Q: What is the target, and where does the binder sit?

A: The target is Gin, the sigma-G inhibitor from Thermoanaerobacteraceae, or possibly one domain of it. The binder is a nanobody that covers a largely hydrophobic helical surface, some charged side chains and an adjoining loop. All structures and binding effects here are computed, and none is measured.

Q: The target sequence is: MVLHMESIATKRKCFICEQQSEDGIEVLGKFLCTNCQQKLINLSPFDEGYDFYRQKMIDIWEGYMRDIKYENRI

The starting nanobody is: QVQLVESGGGLVQAGGSLRLSCVVSGSISNIFLMGWYRQAPGKQRELVAAITIFGKISYVDSVKGRFTISKDNAKKTVYLQMNSLKPEDTADYFCNLEYYGSGYSEVWGQGTQVTVSS

Predicted structure:
Amino acid sequence: MVLHMESIATKRKCFICEQQSEDGIEVLGKFLCTNCQQKLINLSPFDEGYDFYRQKMIDIWEGYMRDIKYENRI
Amino acid sequence: QVQLVESGGGLVQAGGSLRLSCVVSGSISNIFLMGWYRQAPGKQRELVAAITIFGKISYVDSVKGRFTISKDNAKKTVYLQMNSLKPEDTADYFCNLEYYGSGYSEVWGQGTQVTVSS
């Protein structure tokens, strides 16, 4: 029996664009697709849309810190 | 508590150079943006140069090729090298950090004045 990457690939929703993708990484427990990863790497505070990406990063950091705090209490 | 202290401002003739320093004190975890802003009398504060969380460096068009932002993590210092200064660069220059501690935070220095005479 041969396992195919196609048959076990899992699509996940990107925390920035909310699109399903197989290609990406995990950041603080959230999925980040490759396209949005490239946008973040190249993001400038002078770009239109900077505040949107900044707020998305703030949101997952706050969620992550809340999750760590809850786990440490239990 | 995070504090920023700018230095290196002064009076310089057009065509001259200055190097601004911003020393970061206190405990910080994750920096989203390190930036230099400026404010001329009667004008809104404007972003001049920034280093974002993933290391991308950006400049306002009016200073491209003349100003260089850099950092020294060991000294916890952000620099702005300003070359080919023009009278239009005259302003109070402020260092700014956006970072995540117990929550999202933004901190400003007190500013350092740069005056460029013609």
């Amino acid at each position: 029996m041969v396992l195919h990457m196609e048959s076990i690939a899992t699509k996940r929703k990107c925390f920035i664009c909310e699109q399903q993708s197989e290609d990406g990484i995990e950041v603080l427990g959230k999925f980040l697709c490759t396209n949005c990863q490239q946008k973040l790497i190249n993001l400038s505070p002078f770009d239109e849309g900077y505040d949107f990406y900044r707020q998305k990063m703030i949101d997952i950091w706050e969620g992550y810190m809340r999750d760590i705090k809850y786990e440490n209490r239990i | 508590q995070v504090q920023l202290v700018e230095s290196g401002g002064g009076l310089v003739q057009a065509g001259g150079s200055l190097r601004l320093s911003c020393v970061v004190s206190g405990s910080i975890s994750n920096i989203f943006l390190m930036g230099w802003y400026r404010q001329a009398p009667g004008k809104q504060r404007e972003l001049v140069a920034a280093i974002t969380i993933f290391g991308k460096i950006s400049y306002v068009d009016s200073v491209k090729g003349r100003f260089t932002i850099s950092k020294d993590n060991a000294k916890k210092t952000v620099y702005l090298q300003m070359n080919s200064l023009k009278p239009e660069d005259t302003a109070d220059y402020f260092c700014n950090l956006e970072y995540y501690g117990s929550g999202y935070s933004e901190v400003w220095g007190q500013g350092t004045q740069v005056t460029v005479s013609s």

With each chain numbered sequentially, not by an antibody scheme, what does Y100K+Y104S in the binder's CDR3 do?

A: Predicted binding is reduced, so the starting design remains the incumbent, the best so far. Binder Y100 lies against target W61, E62 and M65, while Y104 rests on target R54 and I58. In a shifted pose, lysine trades M65 for I58, and serine keeps only a hydrogen bond to R54. New hydrogen bonds elsewhere apparently cannot make up for two lost rings.

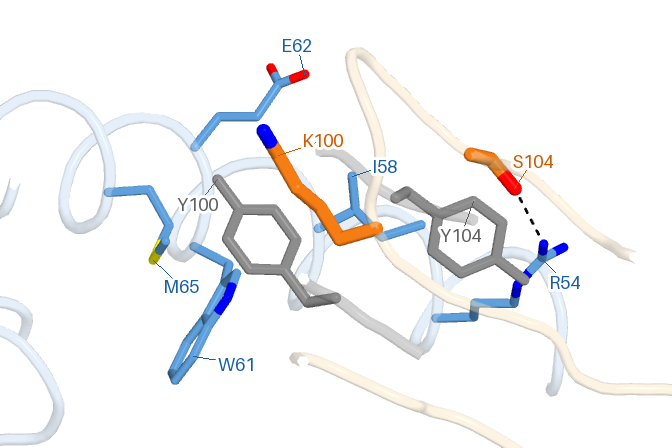
Y100K+Y104S beside target R54, I58, W61, E62 and M65, with old side chains gray, new ones orange and target residues blue. Here and below, any dashes link polar atoms that lie close in one sampled model; the discussion ignores those that don't recur across predictions.

Q: What about F54W+G103L, in CDR2 and CDR3?

A: Predicted affinity increases, and this variant becomes the incumbent. Tryptophan keeps the contacts with target L40 and I41 and also reaches M57. Leucine meets target E62, where glycine had no steady partner. The backbone of binder G101 gains a hydrogen bond to target W61, though binder N30 and T52 lose contacts. Either mutation could supply the benefit.

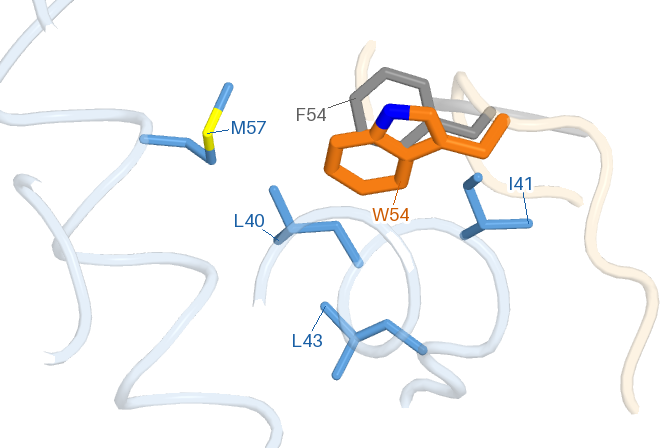
F54W among target L40, I41, L43 and M57.

Q: On that background, how does L33P+Y100M+L103Q+Y104H fare?

A: It is expected to hurt badly. No reliable pose emerges, so the new contacts are unknown. The mutations replace the CDR1 leucine touching target P45 and three CDR3 residues lining the helix from target R54 to E62. Proline may also distort the backbone.

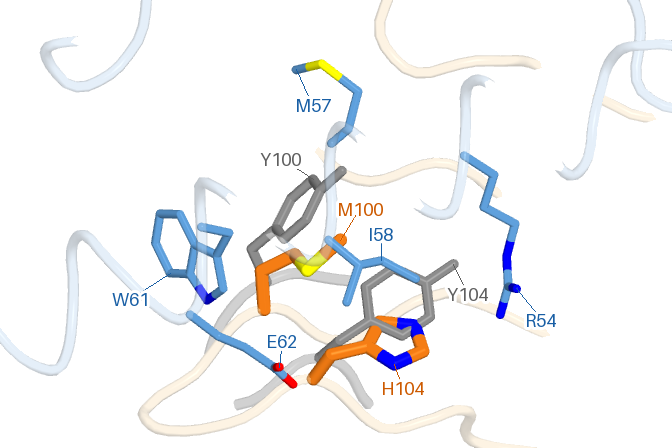
Y104H and Y100M near target R54, M57, I58, W61 and E62.

Q: And Y59G+E98Y+Y100I+S102A?

A: Predicted affinity decreases sharply, and the binder cannot be placed with confidence. Binder Y59 and S102 only graze the target in the incumbent, but E98 forms a salt bridge with target R54, and Y100 covers target M57 and W61. Losing that charge and that ring is a plausible cause.

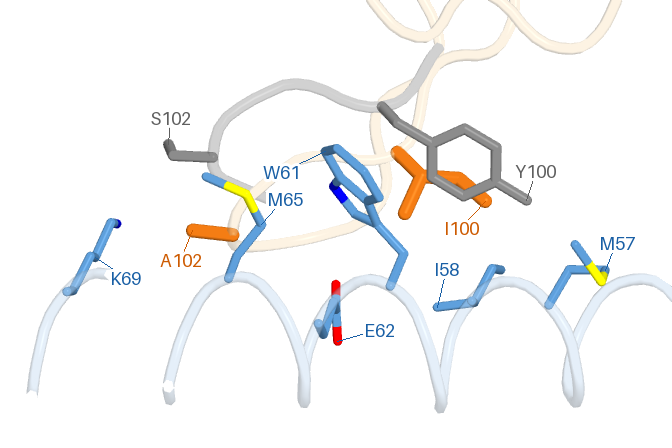
Y100I and S102A, laid onto the earlier pose, near target M57, I58, W61, E62, M65 and K69.

Q: What happens with A50M+K56G in CDR2?

A: The pair is predicted to destabilize the complex severely, leaving no trustworthy pose. Binder A50 sits against target P45, where methionine may be too bulky. Glycine removes the side chain that meets target N42 and may loosen CDR2.

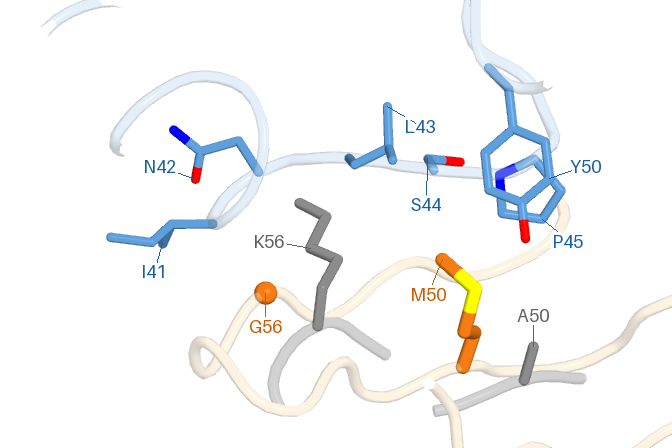
A50M+K56G beside target I41, N42, L43, S44, P45 and Y50.

Q: How about K56L+Y59F?

A: Predicted binding is greatly reduced. Leucine touches target L43 and S44 as well as N42, and binder position 59 still only brushes target F46. Binder W54 loses target M57, but the contacts do not readily explain so large a drop.

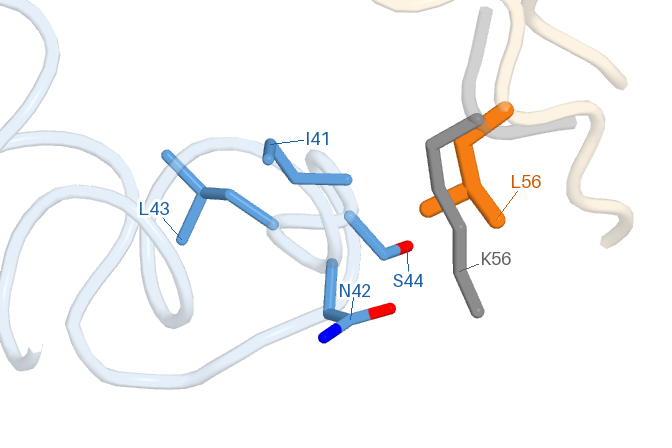
K56L beside target I41, N42, L43 and S44.

Q: What does Y100H+Y104I do?

A: It is expected to hurt. Histidine leaves target M57 and W61 for I58. Isoleucine also touches only I58, giving up the tyrosine's packing and hydrogen bond with target R54 and its backbone hydrogen bond to E62. Binder L33 and E98 gain contacts, apparently too little to compensate.

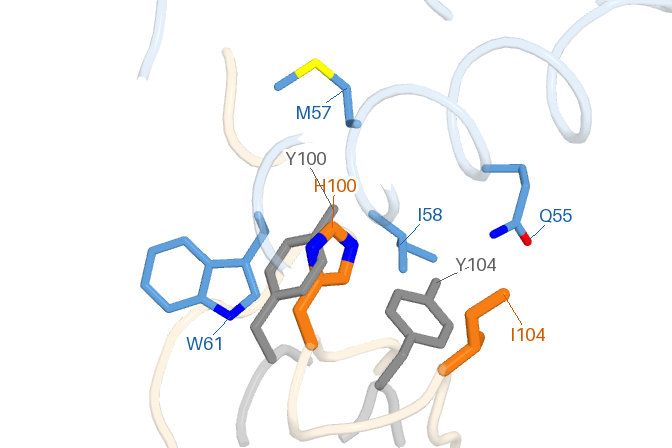
Y100H+Y104I, with the old binder laid onto the new pose, near target Q55, M57, I58 and W61.

Q: And S58P+G101F?

A: Predicted affinity decreases steeply, with no dependable pose. In the incumbent, binder S58 hydrogen bonds to target S44 and lies against F46, while the G101 backbone bonds to target W61. Proline removes the serine hydroxyl, and phenylalanine may disfavor a loop shape that glycine allows.

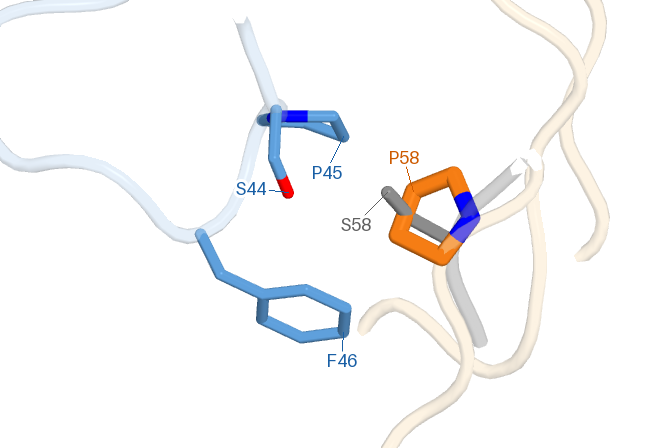
S58P beside target S44, P45 and F46.

Q: How does Y100F+Y104I compare?

A: Predicted binding is essentially unchanged, and the incumbent stays. Phenylalanine lies on target I58 and W61, while isoleucine has no steady contact. New packing by binder N30 and E98 may offset that loss. This variant differs from Y100H+Y104I only at position 100, suggesting that the hydrophobic patch prefers phenylalanine to the more polar histidine.

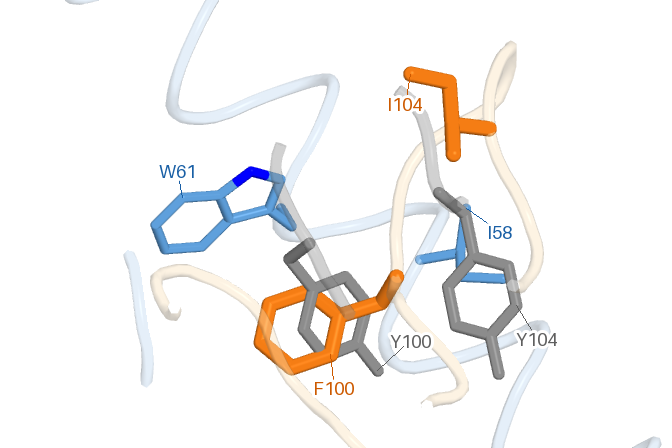
Y100F+Y104I, with the old binder laid onto the new pose, near target I58 and W61.

Q: What about F32L+W54Y, in CDR1 and CDR2?

A: Together they are predicted to destabilize the complex. Binder F32 nestles against target Y50, R54 and M57, whereas leucine merely skims I58. Tyrosine retains target L40 and I41 but misses M57. Both replacements are smaller and probably cover less of the helical surface.

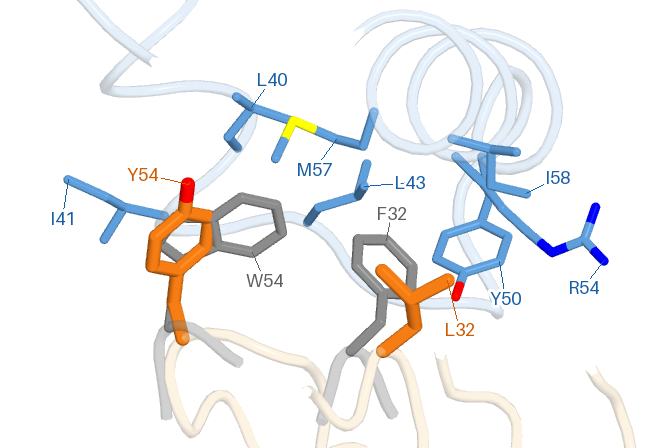
F32L+W54Y among target L40, I41, L43, Y50, R54, M57 and I58.

Q: What is the effect of S58R+Y59F?

A: Predicted binding is much reduced, and the pose is uncertain. Arginine may not fit where the small serine meets target S44 and F46. However, Y59F also appears in another poor variant, so it cannot be cleared despite its marginal contact.

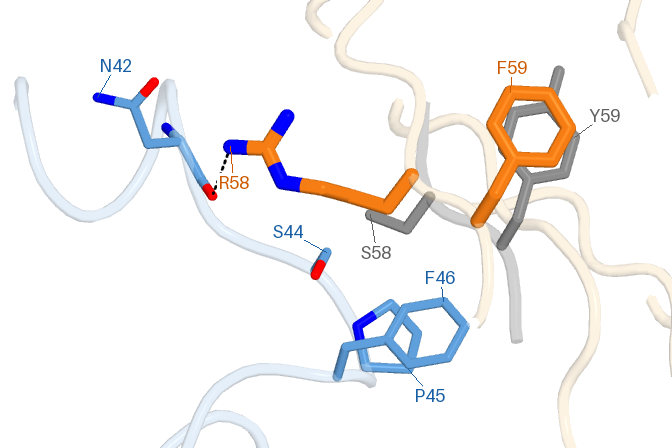
S58R+Y59F near target N42, S44, P45 and F46.

Q: And F32R+Y104S?

A: This is expected to hurt considerably, and no convincing pose is found. Both original rings lie against target R54. The variant removes them and may put a positive charge beside that arginine, which would add repulsion to the lost packing.

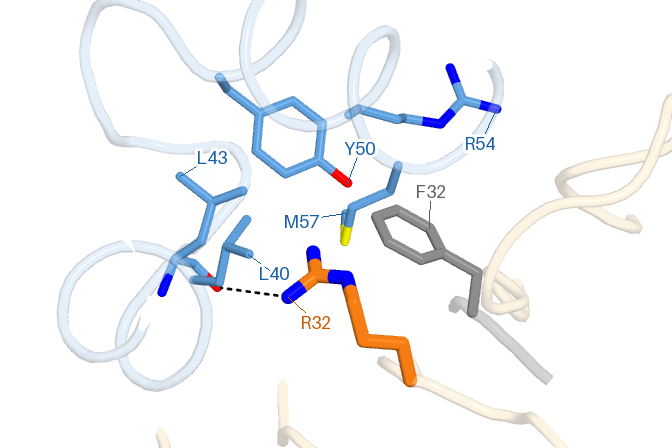
F32R among target L40, L43, Y50, R54 and M57.

Q: What does Y100F+Y104F give?

A: Predicted binding is improved, and both mutations are carried forward. Binder F100 keeps target M57 and W61. F104 keeps target R54, I58 and the backbone bond to E62, losing just the hydrogen bond to R54. The rings therefore seem to matter more than their hydroxyls, which may be costly to bury. Comparison with Y100F+Y104I also favors phenylalanine over isoleucine at 104.

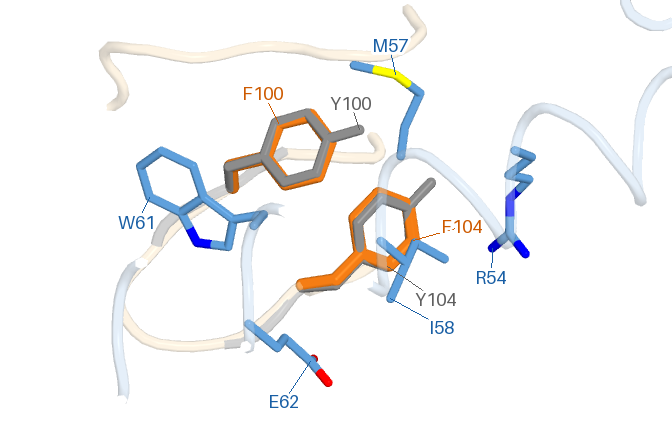
Y100F+Y104F against target R54, M57, I58, W61 and E62.

Q: How does S29F+F32W in CDR1 fare?

A: Predicted affinity decreases markedly. Position 29 has no steady target contact before or after. Tryptophan keeps target R54 and M57 and adds a hydrogen bond to Y50, but binder W54 loses M57 and binder F104 loses R54. The added bulk may disturb these neighbors, though either mutation could be responsible.

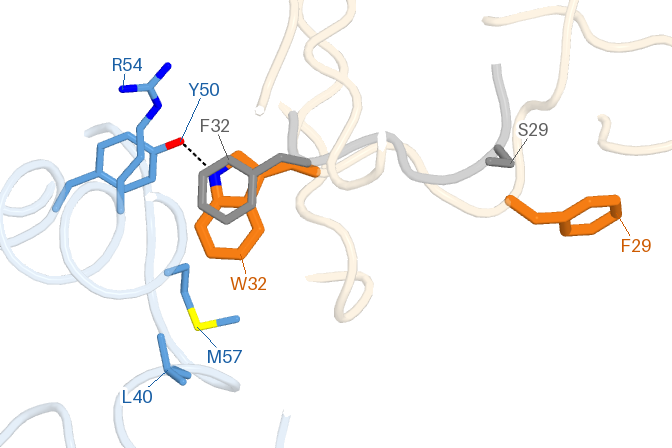
S29F+F32W with target L40, Y50, R54 and M57.

Q: What about F32W+I53M+W54F+S102L?

A: This combination is predicted to stabilize the complex and becomes the incumbent. Binder W32 contacts target L43, Y50, R54 and M57 and hydrogen bonds to Y50. The restored F54 covers target L40 and I41. Binder M53 has no steady contact, and L102 only grazes target W61 and M65. Tryptophan at 32 may fit better beside a smaller ring at 54, but no variant isolates that pairing.

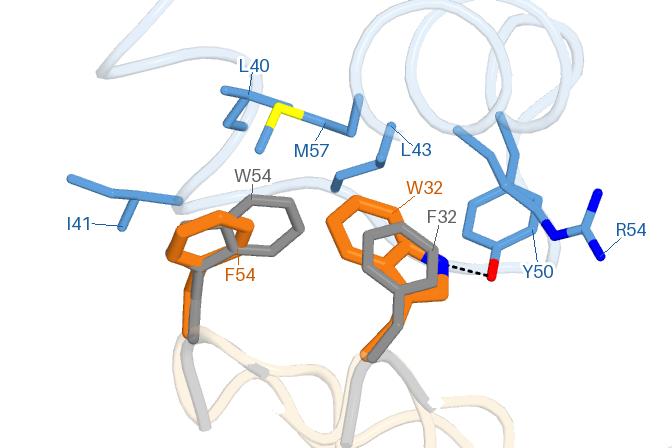
F32W and W54F among target L40, I41, L43, Y50, R54 and M57.

Q: And L33V+F54L?

A: Predicted binding is reduced. Binder L33 rests on target P45, which the shorter valine scarcely reaches, although binder T52 picks up that contact. Leucine at 54 still meets target L40 and I41, perhaps less fully than a ring does.

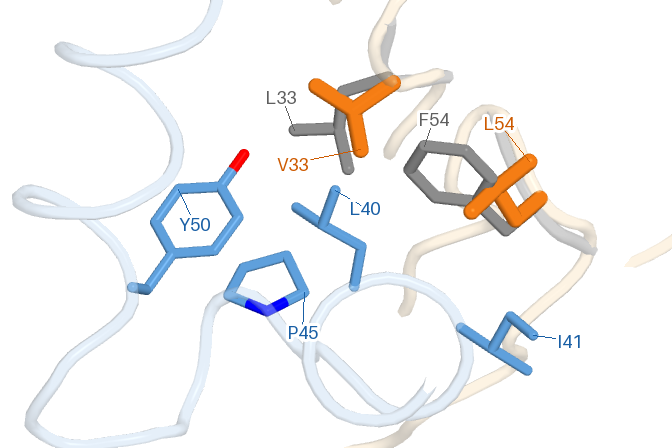
L33V+F54L near target L40, I41, P45 and Y50.

Q: What happens with Y59K+F104I?

A: It is expected to hurt. Position 59 stays at the fringe of target F46, while isoleucine keeps target I58 but loses R54. A flat ring probably lies along arginine better than a branched chain does, though the new lysine may contribute too.

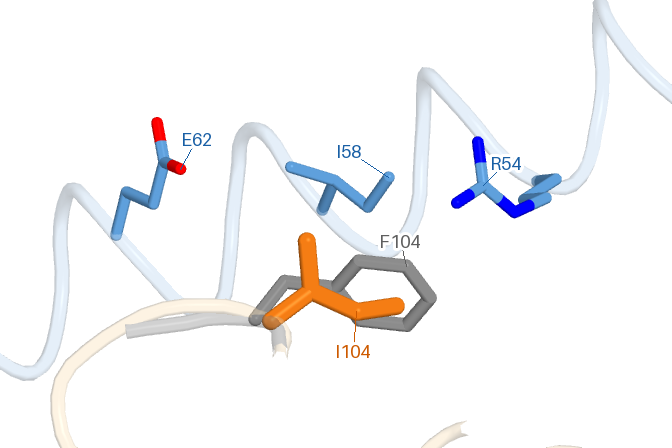
F104I beside target R54, I58 and E62.

Q: How about L33W+L103V?

A: The pair is predicted to destabilize the complex substantially. Tryptophan exchanges packing on target P45 for a hydrogen bond to Y50, and valine loses the leucine's contact with target E62. The new polar bond apparently does not repay the lost packing.

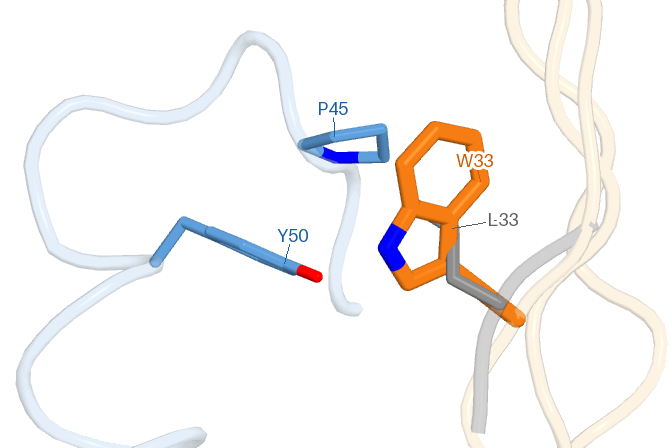
L33W beside target P45 and Y50.

Q: Which design is best overall?

A: It is the incumbent carrying F32W+I53M+Y100F+S102L+G103L+Y104F, with position 54 back at its original phenylalanine. Its predicted binding is greatly improved over the start, and its interface is modelled with confidence.

Its sequence is: QVQLVESGGGLVQAGGSLRLSCVVSGSISNIWLMGWYRQAPGKQRELVAAITMFGKISYVDSVKGRFTISKDNAKKTVYLQMNSLKPEDTADYFCNLEYFGLLFSEVWGQGTQVTVSS

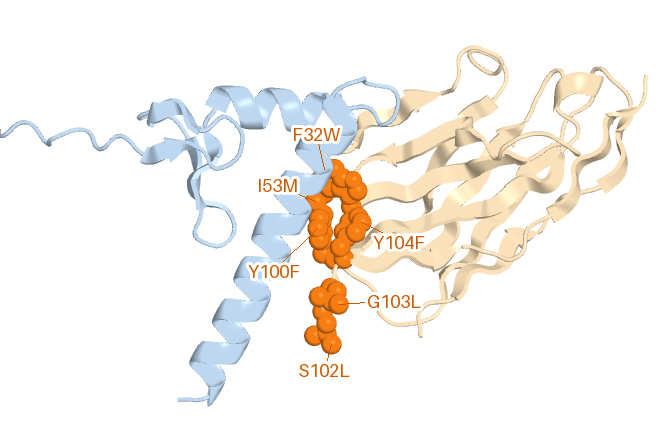
The whole final complex, with the target pale blue, the binder pale orange and side chains that differ from the start as orange spheres.

Q: What does this target want from a binder?

A: The predictions favor aromatic side chains across the helical surface: binder W32 against target L43, Y50, R54 and M57, F54 on L40 and I41, F100 on M57, I58 and W61, and F104 on R54 and I58. Around them, the best design keeps acidic E98 paired with target R54, the G101 backbone bonded to W61, and L103 against E62. Along the target loop, it uses hydrophobic L33, L47 and V60 on P45 and F46, with small, polar S58 bonded to S44 and K56 beside N42.

The predictions disfavor variants that swap the rings for charged or small polar residues, resize L33, put bulk at 50 or 58, replace K56, or bring proline into the interface. Because the mutations come in groups, these preferences are inferences, and positions 32 and 54 in particular are best judged together.